Designing a minibinder against bacterial pyridoxamine 5'-phosphate oxidase

The starting design is a 63-residue helical minibinder that rests mainly with its second and third helices against a bacterial pyridoxamine 5'-phosphate oxidase.

Target: MSLLDADALPTPYDIWALWSRATVDTRSPFRTPTIATVGLDGTPEARTVVLRDAQQAERRLVLHSDSRAGKVRALRRHPTLAWHFWNPRHRLQVRASGPARLHRIGPVVDTAWAALSVHQQRTYAASPAPGTPLEAPGDGLPDLELAASGRDHFCVIEGIIQRIDILQLRRGGHRRCVLQWVGSEWTTRWVVP

Starting binder: VVEEAKKILIEKGEDTSSLRFVLRVIQEMDDDDDDEALNKFILKLLQNNPDFKAFVDSQQDSQ

Binder Phe21 lies against target Met1, Leu3, Asp14 and Leu18. Binder Glu28 and Asp32 pair with target Arg21, and binder Lys44 with target Asp53. All structures and binding outcomes here are computed predictions, with no measurements behind them.

Each mutant is made from the baseline, the best design so far, and compared with it. Mutations are always in the binder, and residues are the binder's unless marked as the target's.

1. What does Ser18His + Val25Ile + Phe41Tyr + Asp51Val do? Ser18 grazes target Asp14, Val25 touches target Met1, Phe41 lies on target Ala17, Ser20 and Arg21, and Asp51 has no steady partner. Result: The modelled interaction gets stronger, and this becomes the baseline. His18 hydrogen-bonds to target Asp14 and joins Val51 against target Tyr13. Ile25 extends to target Ala17, Leu18 and Arg21, while Tyr41 hydrogen-bonds to the backbone of target Ala17. Fuller packing and new hydrogen bonds probably help, though no mutation can be credited alone.

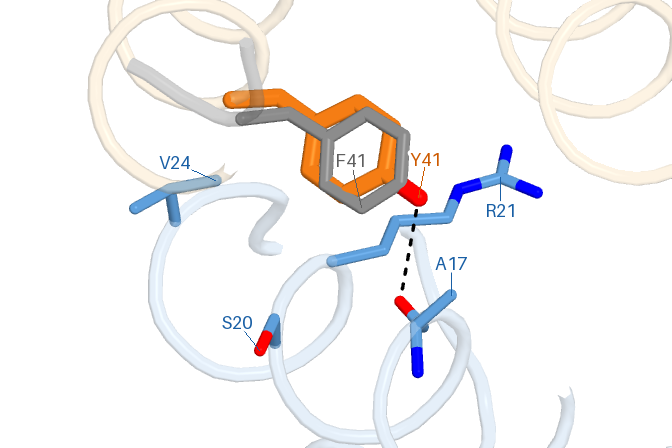
Phe41Tyr beside target Ala17, Ser20, Arg21 and Val24, with the old side chain gray, the new one orange and target residues blue. In every panel, a dashed line is a polar contact in that particular model; some don't hold up in repeat predictions, and the text doesn't count them.

2. How does Phe21Asn + Glu28Asp + Asn49Asp fare? Phe21 covers the patch around target Leu3 and Leu18, Glu28 pairs with target Arg21 and Arg89, and Asn49 brushes target Tyr13. Result: It ranks far worse, with no reliable pose. Asparagine may suit the largely nonpolar patch poorly, and the shorter aspartate at 28 may not reach the arginines.

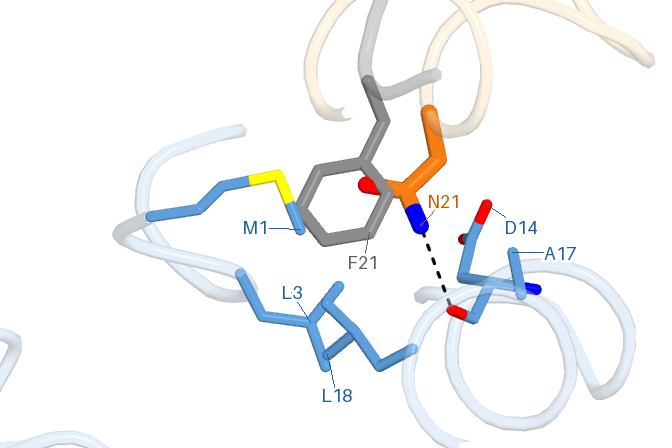
Phe21Asn with target Met1, Leu3, Asp14, Ala17 and Leu18.

3. What follows from His18Ser + Ile25Lys + Lys44Tyr + Val51Lys? His18 and Val51 touch target Tyr13, Ile25 sits by target Leu18 and Arg21, and Lys44 pairs with target Asp53. Result: The mutations are predicted to weaken binding greatly, and the binder finds no dependable position. Plausibly, the new lysines put charge where nonpolar packing is needed, while Tyr44 forfeits a salt bridge.

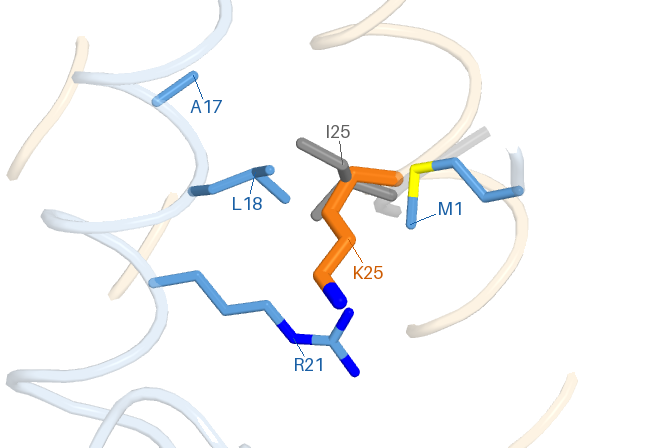
Ile25Lys, laid onto the baseline pose, near target Met1, Ala17, Leu18 and Arg21.

4. Does Ile26Val + Leu43Ala + Gln47Glu + Asn48Thr matter? None of the original residues contacts the target steadily. Result: The ranking is about the same, so the baseline stays. Glu47 and Thr48 only skim the area around target Gln55, and His18 loses its contacts. These peripheral changes appear tolerated as a group.

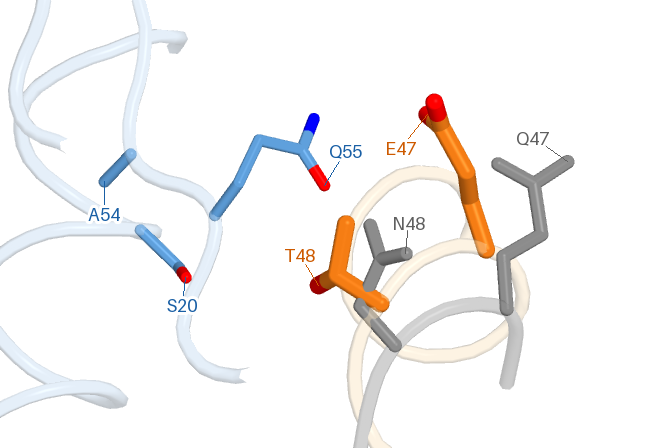
Asn48Thr and Gln47Glu near target Ser20, Ala54 and Gln55.

5. What about Asp32Glu + Gln47Glu + Gln60Leu? Asp32 pairs with target Arg21 and makes a backbone hydrogen bond to target Arg27, close to the like charge of target Asp25. Neither glutamine has a steady partner. Result: Predicted binding is essentially unchanged, and the mutant is set aside. Glu32 repeats the aspartate's contacts and the others gain none, which may explain the tie.

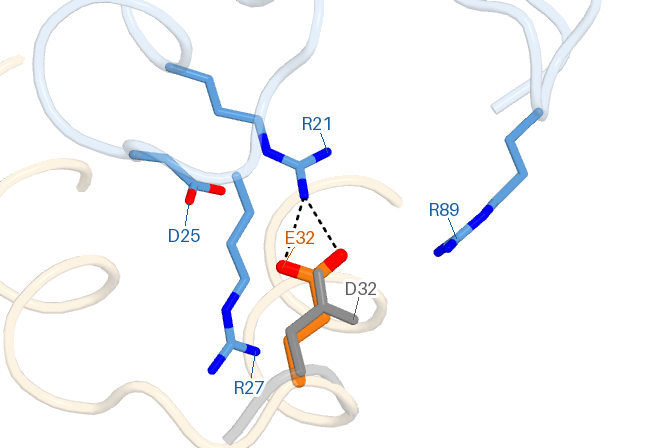
Asp32Glu among target Arg21, Asp25, Arg27 and Arg89.

6. How does the complex respond to Phe21Ile + Asp32Asn + Tyr41Arg? Phe21 rests on target Leu18 and its neighbors, while Asp32 and Tyr41 both meet target Arg21. Result: The combination is predicted to destabilize it severely, leaving no trustworthy pose. Removing an acid and adding a positive charge beside target Arg21 is a likely cause, as is losing the ring at 21.

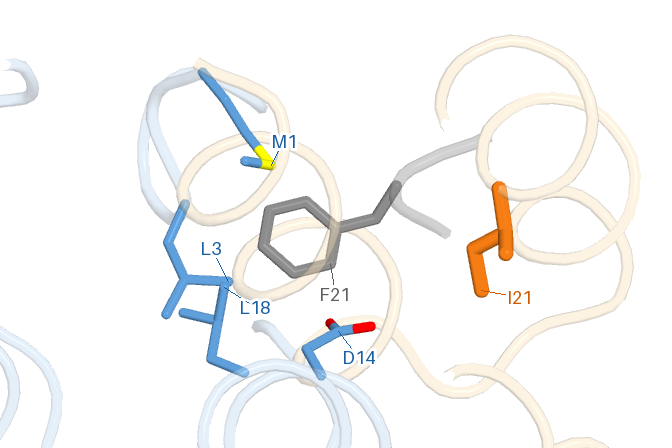
Phe21Ile, laid onto the baseline pose, with target Met1, Leu3, Asp14 and Leu18.

7. What happens with Val22Pro + Asp34Leu + Tyr41Phe + Lys44Asn? Val22 grazes target Ala17, and Tyr41 bonds to that residue's backbone. Asp34 sits near target Asp25, and Lys44 pairs with target Asp53. Result: The modelled interaction gets much weaker, and the pose is uncertain. Proline may disrupt the second helix, and Asn44 cannot form a salt bridge.

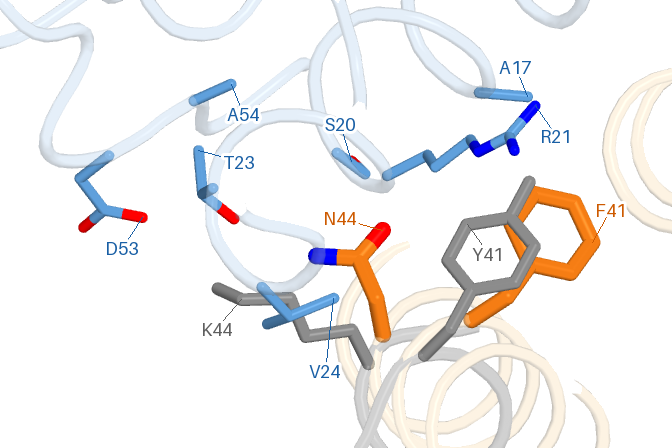
Tyr41Phe and Lys44Asn, laid onto the baseline pose, near target Ala17, Ser20, Arg21, Val24 and Asp53.

8. What does Gln47Glu do alone? Gln47 makes no steady target contact. Result: This mutant ranks worse. Glu47 finds no partner either, and the hydrogen bond from His18 to target Asp14 disappears. The contacts give no clear explanation, since mutants 4 and 5 carry the same mutation without a net cost.

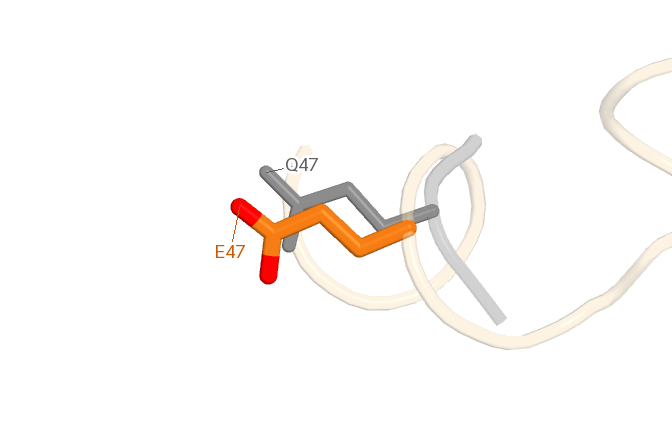
Gln47Glu, with no target residue close enough to draw.

9. Does reversing a charge with Asp15Lys make a difference? Asp15, in the second helix, has no steady target partner. Result: The reversal is predicted to weaken binding sharply. Lys15 also lacks a partner, and His18 loses target Tyr13 and Asp14. Mutant 4 tolerates those same losses, so the cause may instead lie in the binder's own helix or overall charge.

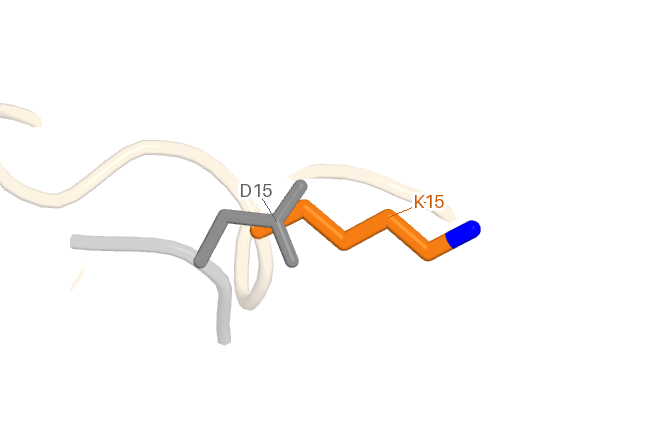
Asp15Lys, with no target residue within drawing range.

10. How does Val1Met + Asp32Glu + Asn48Thr compare? Asp32 pairs with target Arg21, while Val1 and Asn48 lack steady contacts. Result: The trio is predicted to stabilize the complex and becomes the baseline. Glu32 now also reaches target Arg89 and rests against target Arg27, and Lys44 gains a hydrogen bond to the backbone of target Ala54. Glutamate's longer reach may help, but Glu32 and Thr48 each appear in an earlier tie, so the credit stays with the combination.

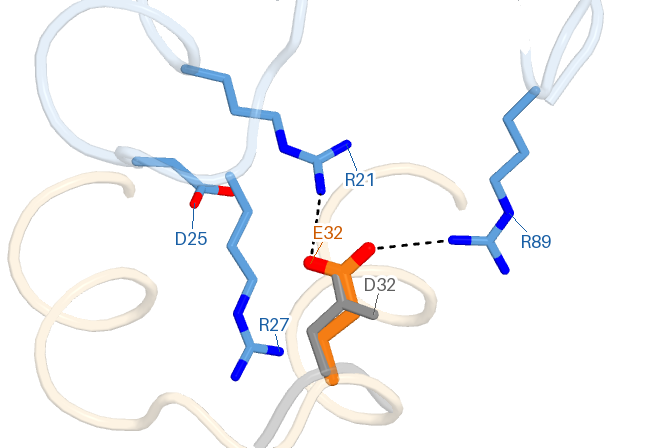
Asp32Glu with target Arg21, Asp25, Arg27 and Arg89.

11. What is the effect of Glu28Met? Glu28 forms salt bridges with target Arg21 and Arg89 and a hydrogen bond to target His90. Result: The modelled interaction gets weaker. Met28 merely brushes target Met1, Arg21 and His90. Methionine has similar length but no charge, suggesting that the acid is what matters.

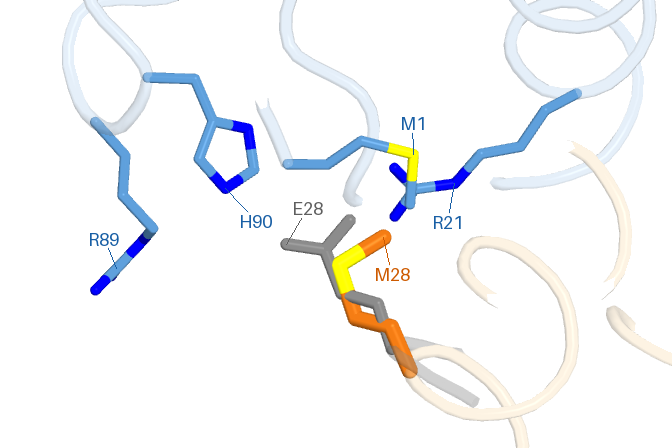
Glu28Met beside target Met1, Arg21, Arg89 and His90.

12. Where does Gln27Glu + Tyr41Phe + Leu43Ala + Thr48Asp land? Tyr41 bonds to the backbone of target Ala17, Thr48 skims the area around target Ala54, and the others have no steady partners. Result: It ranks about level, and the baseline is kept. Phe41 loses the hydrogen bond but stays against target Ser20 and Arg21, so the ring may matter more than the hydroxyl.

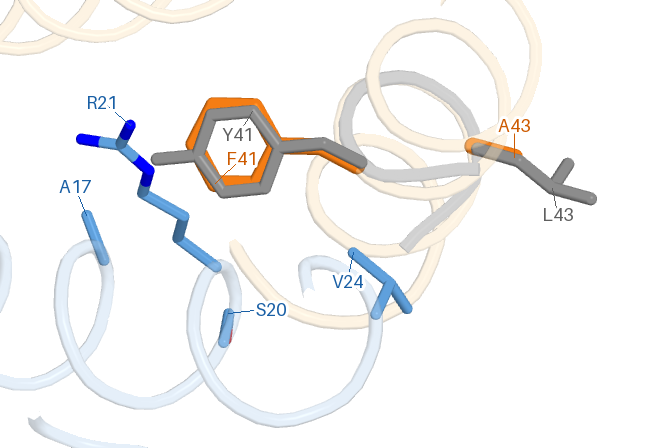
Tyr41Phe and Leu43Ala, with target Ala17, Ser20, Arg21 and Val24.

13. What does Asp33Gly change? Asp33 lies in the loop after the second helix, without steady target contact. Result: The mutation is predicted to strengthen binding and is carried forward. Gly33 only grazes target Arg27, too little to explain the gain. Glycine may ease the turn or relieve crowding of negative charge in this acidic loop.

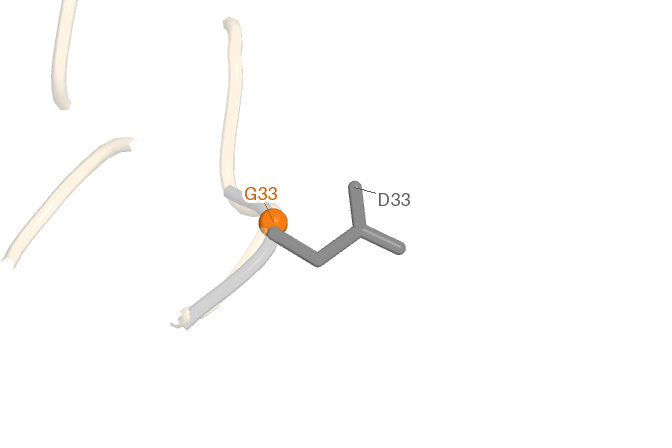
Asp33Gly, with no target residue near enough to show.

14. What comes of Phe21Gly + Met29Tyr + Glu32Asp + Lys44Phe? Phe21 covers target Leu3 and Leu18, Met29 lies on target Arg21 and Asp25, Glu32 pairs with target Arg21 and Arg89, and Lys44 with target Asp53. Result: The mutant ranks worse, and the binder shifts. Tyr29 hydrogen-bonds to target Arg21 and Asp25, and Phe44 rests on target Ser20 and Val24. However, Gly21 offers only a backbone hydrogen bond, Asp32 keeps only target Arg89, and the pairing with target Asp53 is gone. These losses apparently outweigh the gains, which include new salt bridges elsewhere.

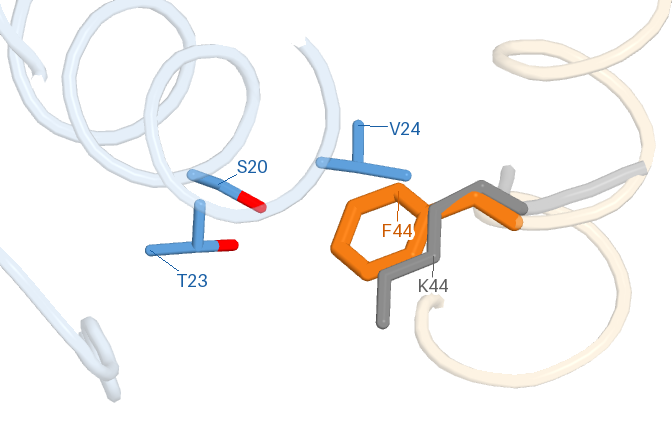
Lys44Phe near target Ser20, Thr23 and Val24, with the baseline binder laid onto the mutant's pose.

15. How does Ile8Met + Arg24Tyr + Ala37Ile + Pro50Val perform? Ile8 grazes target Tyr13 and Pro50 rests on it, while Arg24 touches target Met1 and Ala37 meets target Asp25. Result: The set is predicted to destabilize the complex. Ile37 and Val50 keep their partners, but Met8 and Tyr24 have none, and His18 and Glu32 lose hydrogen bonds. The bulkier Ile37 may nudge the interface, though its effect is not isolated.

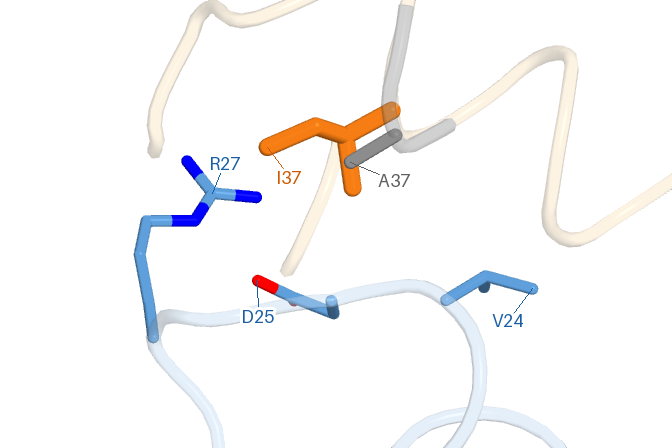
Ala37Ile beside target Val24, Asp25 and Arg27.

The best design is mutant 13, which carries Val1Met + Ser18His + Val25Ile + Asp32Glu + Asp33Gly + Phe41Tyr + Asn48Thr + Asp51Val. It ranks far better than the start, and its interface is predicted with confidence.

Final binder: MVEEAKKILIEKGEDTSHLRFVLRIIQEMDDEGDDEALNKYILKLLQTNPVFKAFVDSQQDSQ

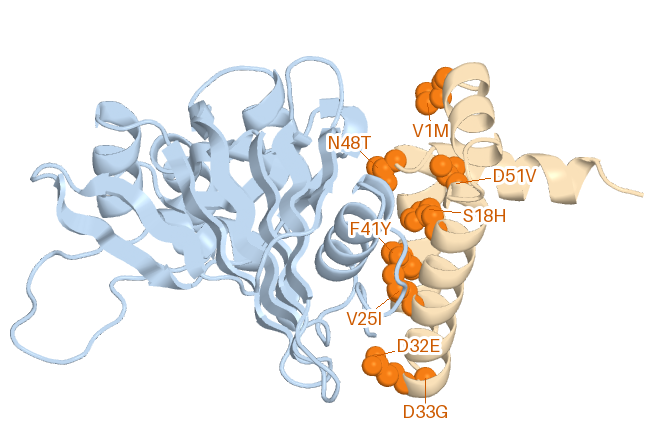
The final complex, with the target pale blue, the binder pale orange and side chains that differ from the start as orange spheres.

The predictions favor a binder that combines nonpolar packing with matched charges. Phe21 and Ile25 cover the patch around target Leu18, and an aromatic ring at 41 lies over target Ser20 and Arg21. His18, Pro50 and Val51 gather around target Tyr13. Glutamates at 28 and 32 meet target Arg21 and Arg89, while Lys44 meets target Asp53. Single mutations support the acid at 28 and glycine at 33, whereas the other interface preferences rest on combined changes.

The predictions argue against Glu28Met, Asp15Lys and, less firmly, Gln47Glu. Replacing Phe21 or Lys44, putting positive charge at 25 or 41, and placing proline in the second helix also appear only in mutants that rank worse.